# Fitting a nanobody to an acidic sheet on a DUF2283 protein

How does a binder cover a surface where carboxylates sit beside oily side chains? The acids need polar partners to replace the water they lose, while their neighbours need close nonpolar contact. That is the problem posed by the strands and adjoining loops of this site on a DUF2283 domain-containing protein from a Candidatus Pacearchaeota archaeon.

Target: MNKYIRFDFEYDGISDVLSIFDFNKPIKESIEFNEYLNIDLGKNGEIVGLEIFDVSKFLSVLNNDVDKNFFKKLKKVELVQADYRNNWFIAIILYSEDKQIYQQLPPIQKNRYVSPLIEYSSYNN

Starting nanobody: QVQLQESGGGLVQPGGSLRLSCAASGSISSFHTVGWYRQPPGKQREWVATIRRLGTTSYADSVKGRFAISRDNAKNTVYLQMNDLKPEDTAVYYCNAYFRGRSSWGQGTQVTVSS

Backbone model:
């Protein structure tokens, strides 16, 4: 059963970066998946954060009608993760003032794209 | 919490070069993103360049081909090489270490491009 989990977020309109996070969820491992996407995982493989670079460009490639103003009006972000065979499937649900966007990320193979382990607890203030 | 200190600013003629440094008191290698921003006189702060932990870089259109960002995690330092400087590059330059929506900012270094 897919579980929609609400996260904190911040959009930097200057650099067009969307950060999705929860300081109460420790990071065990981070994956720099491609030029747009950093994925933070907890100790059990659960998603605990995302950073999306050039996010308006990233989403526009998928034919979404979004721009920087969509992200400036963002009100809520949820993530959902499914575990199927050898992949994690992660989706982002973005709620703006005027519309909602559901965007599935490319599948992440569990053993192929895992980046070096990163200990994060010292940076949570 | 990391503390950042910029250096390398100064006065330079148009067409000249400067190299800015951003030294970190904590481990900069644990931050996903480190960037340079600038605030021209009388204007809002604007983004210049970004480098991710594994070296992926991005640049504002106004500086592409002239500026180069790099990081040396062993020295806890990020650099901005600025070539072919123009009067419109005049600004206070700030570095920023960025992790999970939170930022650490330096105090800034002045760059002035004037004949």
């Amino acid at each position: 059963m897919n579980k929609y989990i609400r996260f904190d977020f911040e959009y930097d309109g200057i650099s067009d970066v969307l950060s999705i996070f929860d300081f109460n969820k420790p990071i065990k491992e981070s994956i720099e998946f491609n030029e747009y996407l950093n994925i933070d995982l907890g100790k059990n493989g659960e998603i605990v954060g995302l950073e999306i670079f050039d996010v308006s460009k990233f989403l526009s490639v998928l034919n979404n009608d979004v721009d920087k103003n969509f992200f400036k009006k963002l009100k809520k972000v949820e993530l959902v993760q499914a575990d199927y065979r050898n992949n994690w499937f992660i989706a982002i649900i973005l709620y703006s003032e005027d519309k909602q966007i559901y965007q599935q990320l490319p599948p992440i193979q569990k053993n192929r794209y895992v980046s070096p382990l990163i200990e994060y607890s010292s940076y949570n203030n | 919490q990391v503390q950042l200190q910029e250096s390398g600013g100064g006065l330079v003629q148009p067409g000249g070069s400067l190299r800015l440094s951003c030294a970190a008191s904590g481990s900069i290698s644990s931050f996903h993103t480190v960037g340079w921003y600038r605030q021209p006189p009388g204007k809002q702060r604007e983004w210049v360049a970004t480098i991710r932990r594994l070296g992926t870089t991005s640049y504002a259109d106004s500086v592409k081909g002239r500026f180069a960002i790099s990081r040396d995690n062993a020295k806890n330092t990020v650099y901005l090489q600025m070539n072919d400087l123009k009067p419109e590059d005049t600004a206070v330059y700030y570095c920023n270490a960025y992790f999970r929506g939170r930022s650490s900012w330096g105090q800034g270094t002045q760059v002035t491009v004037s004949s």

All structures and outcomes here are computed predictions, untested by experiment. Numbering runs sequentially along each chain and follows no antibody scheme. Every substitution is in the nanobody, and each mutant is built from and compared with the current lead, the best design so far.

1. The substitution p.Phe99Asn replaces a CDR3 ring that rests against target Ile27. The mutant ranks lower than the starting design. It cannot be placed reliably on the target, but a small amide is probably a poor partner for isoleucine.

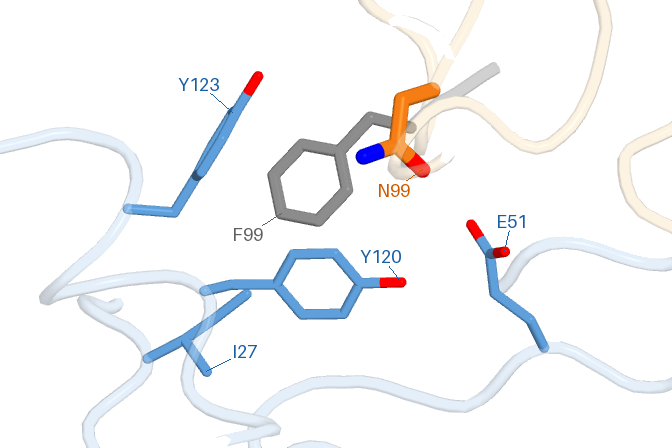
The p.Phe99Asn site, with the old side chain in gray, the new one in orange, and target Ile27, Glu51, Tyr120 and Tyr123 in blue. The close-ups each come from a single predicted structure, whose polar contacts are dashed; the description keeps to bonds found in a majority of the models.

2. Next, p.Thr56Ser accompanies p.Arg100His. In CDR2, Thr56 has no lasting contact, while CDR3's Arg100 lies against target Phe21, Phe23 and Ile27 and hydrogen bonds to the backbone of Asp22, Lys25 and Val48. Predicted binding is reduced. No dependable complex emerges; histidine may lack the necessary reach, though the substitutions cannot be separated.

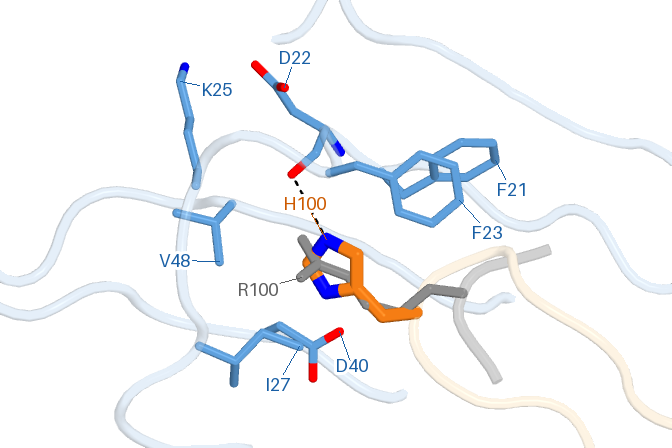
The p.Arg100His site among target Phe21, Asp22, Phe23, Lys25, Ile27 and Val48.

3. This mutant combines p.Arg52Val and p.Tyr98Leu. From CDR2, Arg52 contacts target Phe53 and hydrogen bonds to the backbone of Asn34, Glu35 and Leu37; CDR3's Tyr98 touches target Val17. The pair ranks worse. Its binding geometry is uncertain, but neither new side chain can hydrogen bond, which may matter.

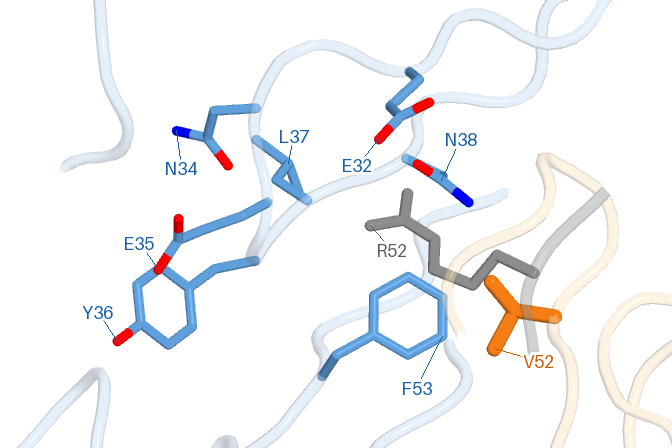
The p.Arg52Val site with target Asn34, Glu35, Leu37 and Phe53.

4. Here p.Val34Leu alters a CDR1 residue with no persistent contact, and p.Leu54Gly removes a CDR2 side chain that leans on target Glu32. Computed binding goes up, making this the current lead. Binder Leu34 stays out of contact, and Gly54 retains a backbone hydrogen bond to target Glu32. The nanobody shifts, bringing its Phe31 and Arg53 against target Ser30 and letting its Tyr98 hydrogen bond to target Ser19. Glycine may help the loop settle, although either substitution could be responsible.

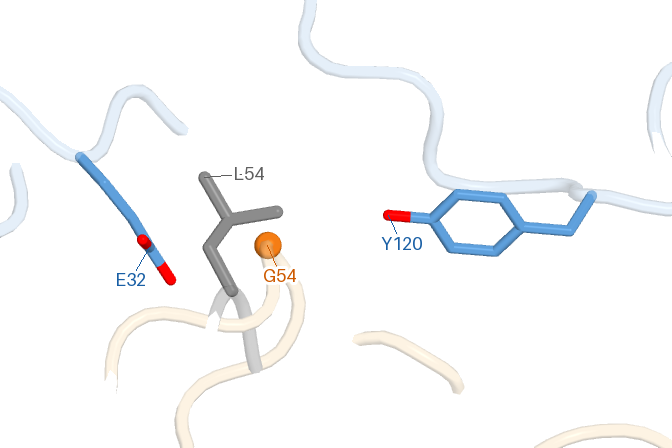
The p.Leu54Gly site with target Glu32 and Tyr120.

5. In CDR3, p.Gly101Arg adds a long side chain where glycine just grazes target Glu10 and Phe21. The change is expected to hurt. Arginine reaches both residues and target Ser19, but the nanobody moves: its framework Tyr37 loses a hydrogen bond to target Asp12, and its Phe31 leaves target Ile27 and Ser30. The added bulk seems to cost more elsewhere than it earns locally.

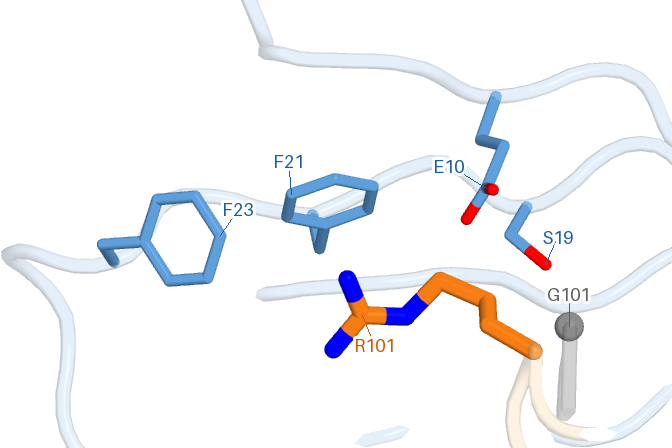
The p.Gly101Arg site with target Glu10, Ser19, Phe21 and Phe23, the old binder superimposed on the new pose.

6. With p.Tyr98His, a smaller ring replaces the tyrosine that touches and hydrogen bonds to target Ser19. The mutant ranks far higher and becomes the current lead. Binder His98 hydrogen bonds to target Glu10, while CDR1's His32 gains hydrogen bonds to target Asp40 and Glu51. A compact donor probably suits this acidic patch, outweighing losses such as binder Phe31's contacts.

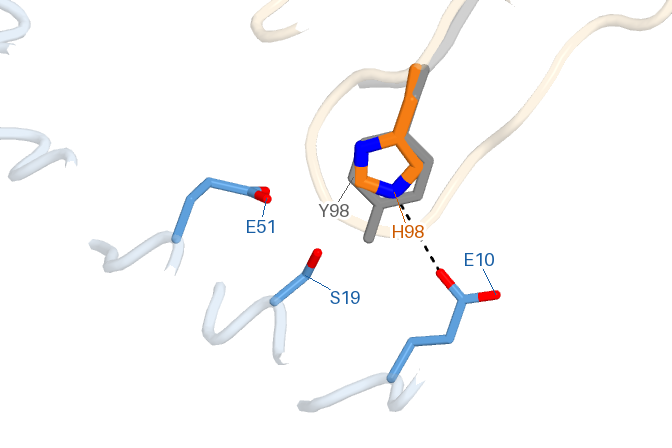
The p.Tyr98His site with target Glu10, Ser19 and Glu51.

7. The substitutions p.Arg100His and p.Gly101Pro change both the arginine that spans target Phe21, Phe23 and Ile27 and the lightly contacting glycine beside it. Computed binding goes down sharply. In a shifted complex, both new residues merely skim target Glu10, and binder His32 loses its acidic partners. Lost reach, a stiffened loop or both could explain it.

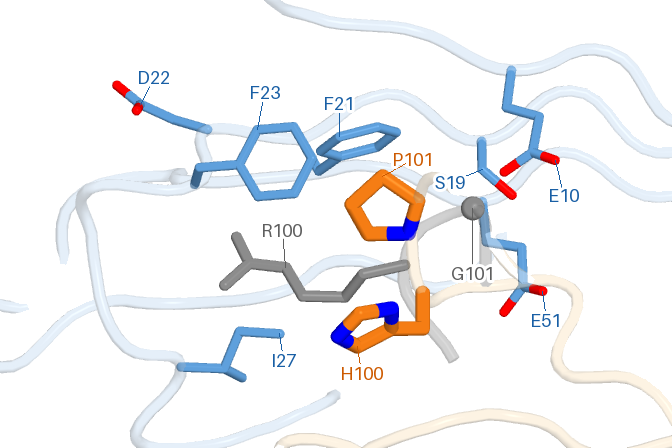
The p.Arg100His and p.Gly101Pro sites with target Glu10, Phe21, Phe23 and Ile27.

8. Now p.Ser29Val, at a CDR1 position without a regular partner, joins p.Arg100Thr, at the arginine bonded to the target backbone around Asp22. This mutant ranks much worse. Its placement is unresolved, but threonine is presumably too short to reproduce arginine's contacts.

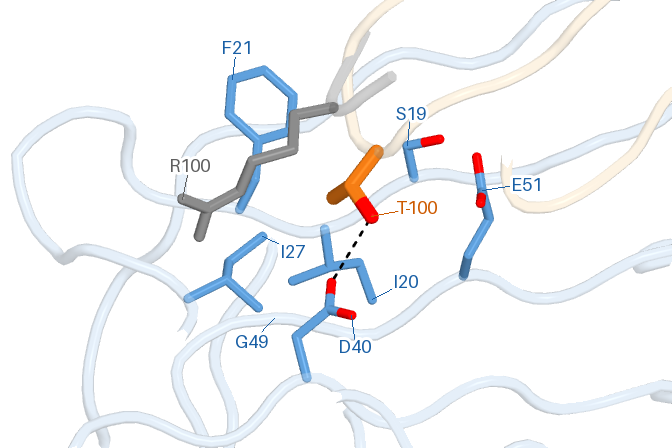
The p.Arg100Thr site with target Phe21, Ile27, Asp40 and Glu51.

9. Two glycines gain side chains in p.Gly55Leu and p.Gly101Ala. The first, in CDR2, brushes target Glu32; the second brushes target Glu10, Ser19 and Phe21. Predicted binding is greatly reduced. Binder Leu55 remains peripheral and Ala101 meets target Phe21, while binder His32 loses its hydrogen bond to target Asp40. These modest changes hardly explain the drop, so glycine's backbone freedom may matter at either position.

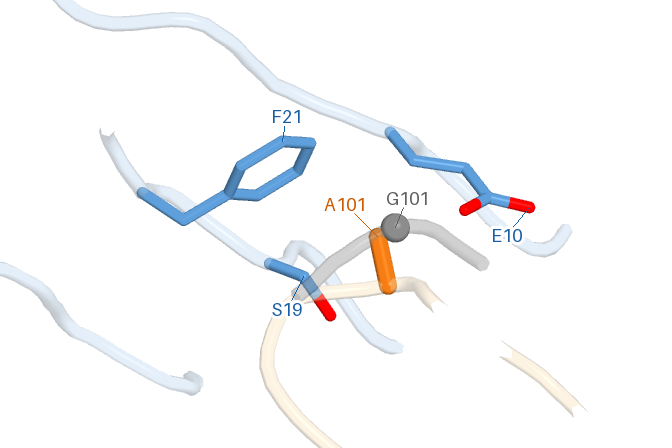
The p.Gly101Ala site with target Glu10, Ser19 and Phe21.

10. Within CDR1, p.Ser29Phe changes a noncontacting residue and p.His32Ser replaces the histidine bonded to target Asp40 and Glu51. Together they rank lower. Binder Phe29 finds no partner, and Ser32 keeps only the bond to target Glu51. Serine may be too short to bridge the acids, although bonds also form and break elsewhere.

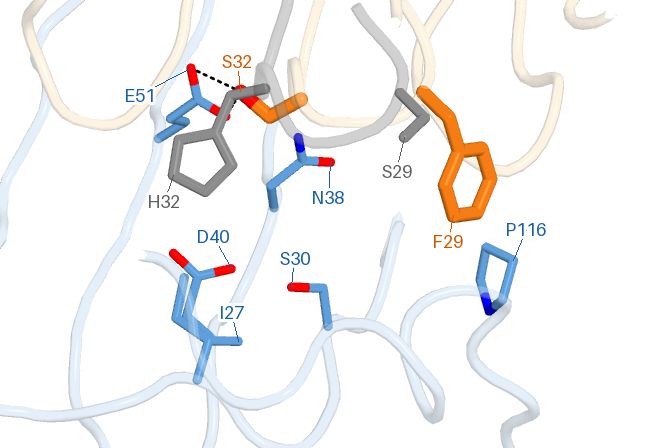
The p.His32Ser and p.Ser29Phe sites with target Ile27, Ser30, Asp40 and Glu51.

11. Back in CDR3, p.His98Arg and p.Phe99Tyr replace the histidine bonded to target Glu10 and the ring on target Ile27. Predicted binding is improved, and both pass into the current lead. Binder Arg98 forms a salt bridge with target Asp12 and hydrogen bonds to target Ser19 and the Glu10 backbone. Binder Tyr99 covers target Phe23 as well as Ile27. Charge pairing and broader ring contact may both contribute.

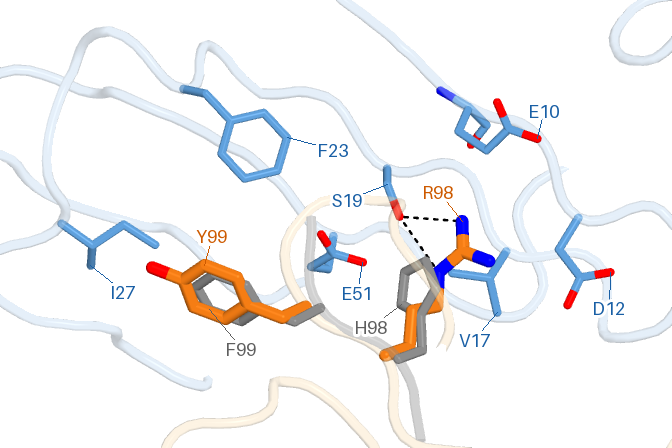
The p.His98Arg and p.Phe99Tyr sites with target Glu10, Asp12, Ser19, Phe23 and Ile27.

12. The substitution p.Thr33Trp enlarges a CDR1 residue that sits against target Phe53. Computed binding goes down. Tryptophan keeps that contact and adds target Val17, but binder Arg98 loses its hydrogen bond to target Ser19. The indole may crowd this polar network.

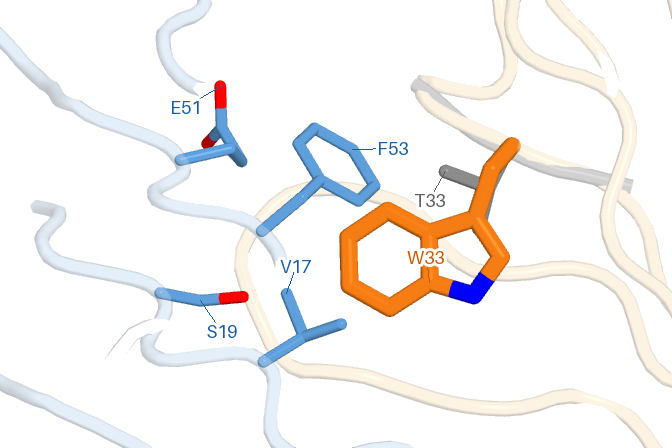
The p.Thr33Trp site with target Val17, Ser19, Glu51 and Phe53.

13. With p.Arg52Gly, CDR2 gives up an arginine that now forms a salt bridge with target Glu32, besides contacting Phe53 and the backbone of Asn34, Glu35 and Leu37. The mutant ranks far lower. Glycine scarcely reaches the target, the nanobody shifts, and its His32 separates from target Asp40 and Glu51. The arginine appears to anchor this side of the interface.

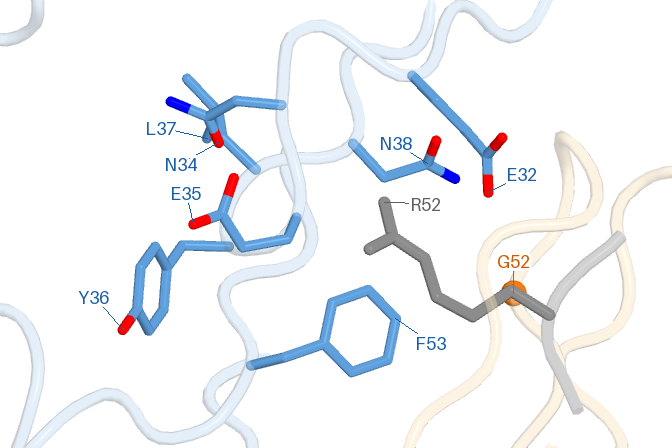
The p.Arg52Gly site with target Glu32, Asn34, Glu35, Leu37 and Phe53.

14. Two CDR3 arginines turn hydrophobic in p.Arg98Leu and p.Arg102Ile. The first engages target Glu10, Asp12 and Ser19, and the second lies on target Phe23. The pair is expected to hurt considerably. Binder Ile102 still meets target Phe23, whereas Leu98 makes only glancing contacts. Losing the polar bonds at position 98 is the likelier cause, though it is not isolated.

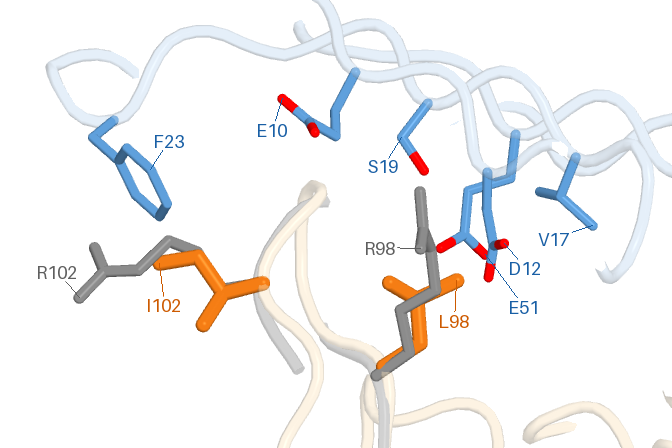
The p.Arg98Leu and p.Arg102Ile sites with target Glu10, Asp12, Ser19 and Phe23.

15. On its own, p.Arg100Ser shortens the side chain that crosses target Phe21, Phe23 and Ile27 to bond with the target backbone. Computed binding falls steeply. Serine hydrogen bonds to target Asp40 instead, the complex rearranges, and binder Arg52 loses its salt bridge. Arginine's long stem and hydrogen-donating tip probably hold the nanobody in position.

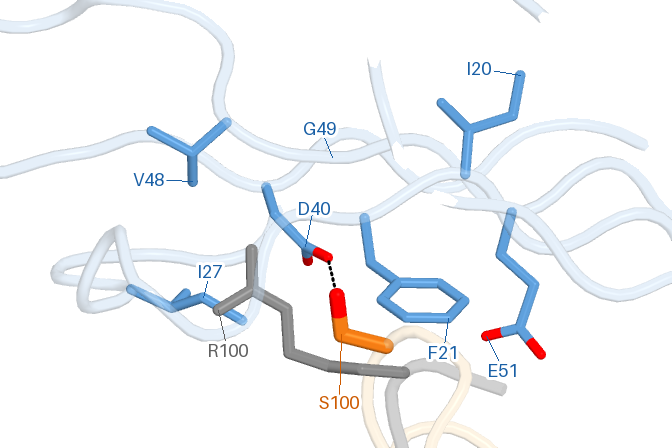
The p.Arg100Ser site with target Phe21, Ile27, Asp40 and Val48.

16. This mutant pairs p.Arg53Asn, at a CDR2 residue hydrogen bonded to target Ser30, with p.Arg102Tyr, beside target Phe23. It ranks worse. Binder Asn53 bonds through its backbone to target Glu32 instead, and Tyr102 preserves the contact with Phe23. The lost bond or the reduced positive charge near an acidic surface could be responsible.

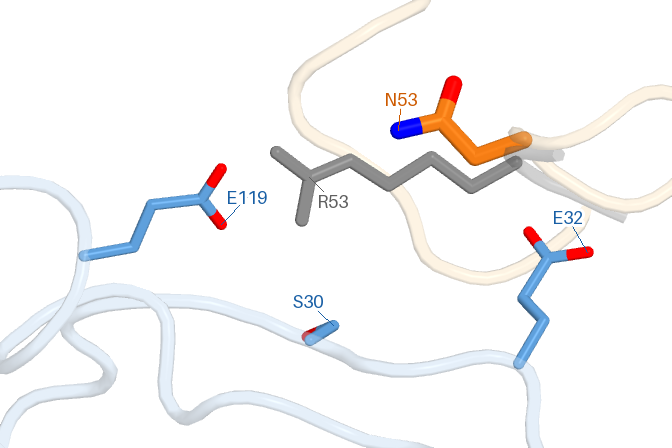
The p.Arg53Asn site with target Ser30, Glu32 and Glu119.

17. The substitutions p.Arg100Gly and p.Arg102Gln replace both arginines touching target Phe23, including the one bonded to the target backbone. Predicted binding is strongly reduced. Binder Gln102 keeps its contact, but Gly100 hardly meets the target, and the nanobody slides, taking its His32 away from target Asp40 and Glu51. The loss at position 100 is the more plausible cause.

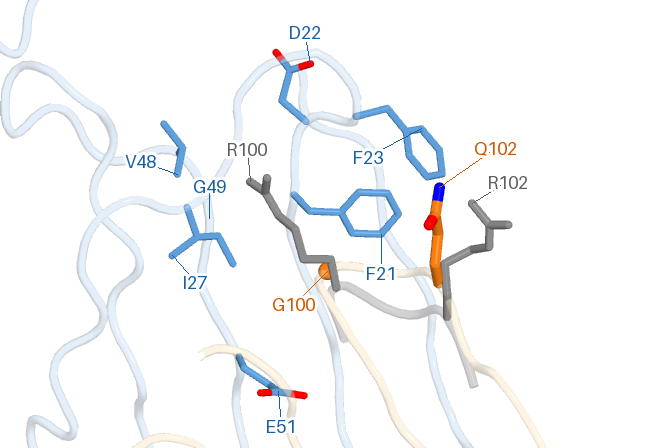
The p.Arg100Gly and p.Arg102Gln sites with target Phe21, Asp22, Phe23 and Ile27.

18. In p.Tyr99Phe and p.Gly101Arg, the ring over target Phe23 and Ile27 loses its hydroxyl, and the glycine skirting target Glu10, Ser19, Phe21 and Glu51 gains a side chain. The mutant ranks much lower. No trustworthy arrangement is found, but arginine at 101 is the main suspect, having already lowered the ranking alone.

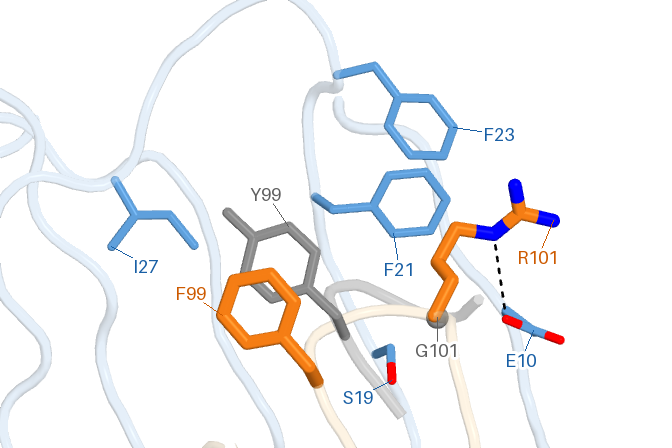
The p.Gly101Arg and p.Tyr99Phe sites with target Glu10, Ser19, Phe21, Phe23 and Ile27.

The best design overall is mutant 11, which carries p.Val34Leu, p.Leu54Gly, p.Tyr98Arg and p.Phe99Tyr relative to the start. It ranks far higher than the starting nanobody, and its interface is predicted with confidence.

Final nanobody: QVQLQESGGGLVQPGGSLRLSCAASGSISSFHTLGWYRQPPGKQREWVATIRRGGTTSYADSVKGRFAISRDNAKNTVYLQMNDLKPEDTAVYYCNARYRGRSSWGQGTQVTVSS

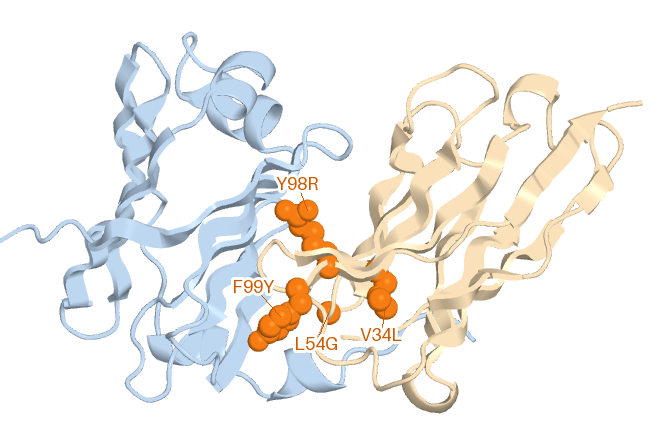
The final complex, with the target in pale blue, the binder in pale orange, and side chains that differ from the start as orange spheres.

For this target, the predictions favor arginines with specific partners. Binder Arg100 crosses the hydrophobic patch of target Phe21, Phe23 and Ile27 to reach backbone groups. Binder Arg52 combines backbone bonds with a salt bridge to target Glu32. Position 98 favors a donor suited to target Glu10 and Asp12: histidine ranks well above tyrosine, and arginine higher still when accompanied by Tyr99.

Around these, the favored binder keeps an aromatic ring at 99, His32 beside target Asp40 and Glu51, and the untested framework residues Tyr37 and Trp47 against target Ile14 and Ser15. Binder Leu34 and Gly54 are supported only as a pair. The predictions argue against shortening the arginines at 52 and 100, placing a purely hydrophobic side chain at 98, or adding bulk at Thr33 or Gly101, where new local contacts come with lost hydrogen bonds elsewhere.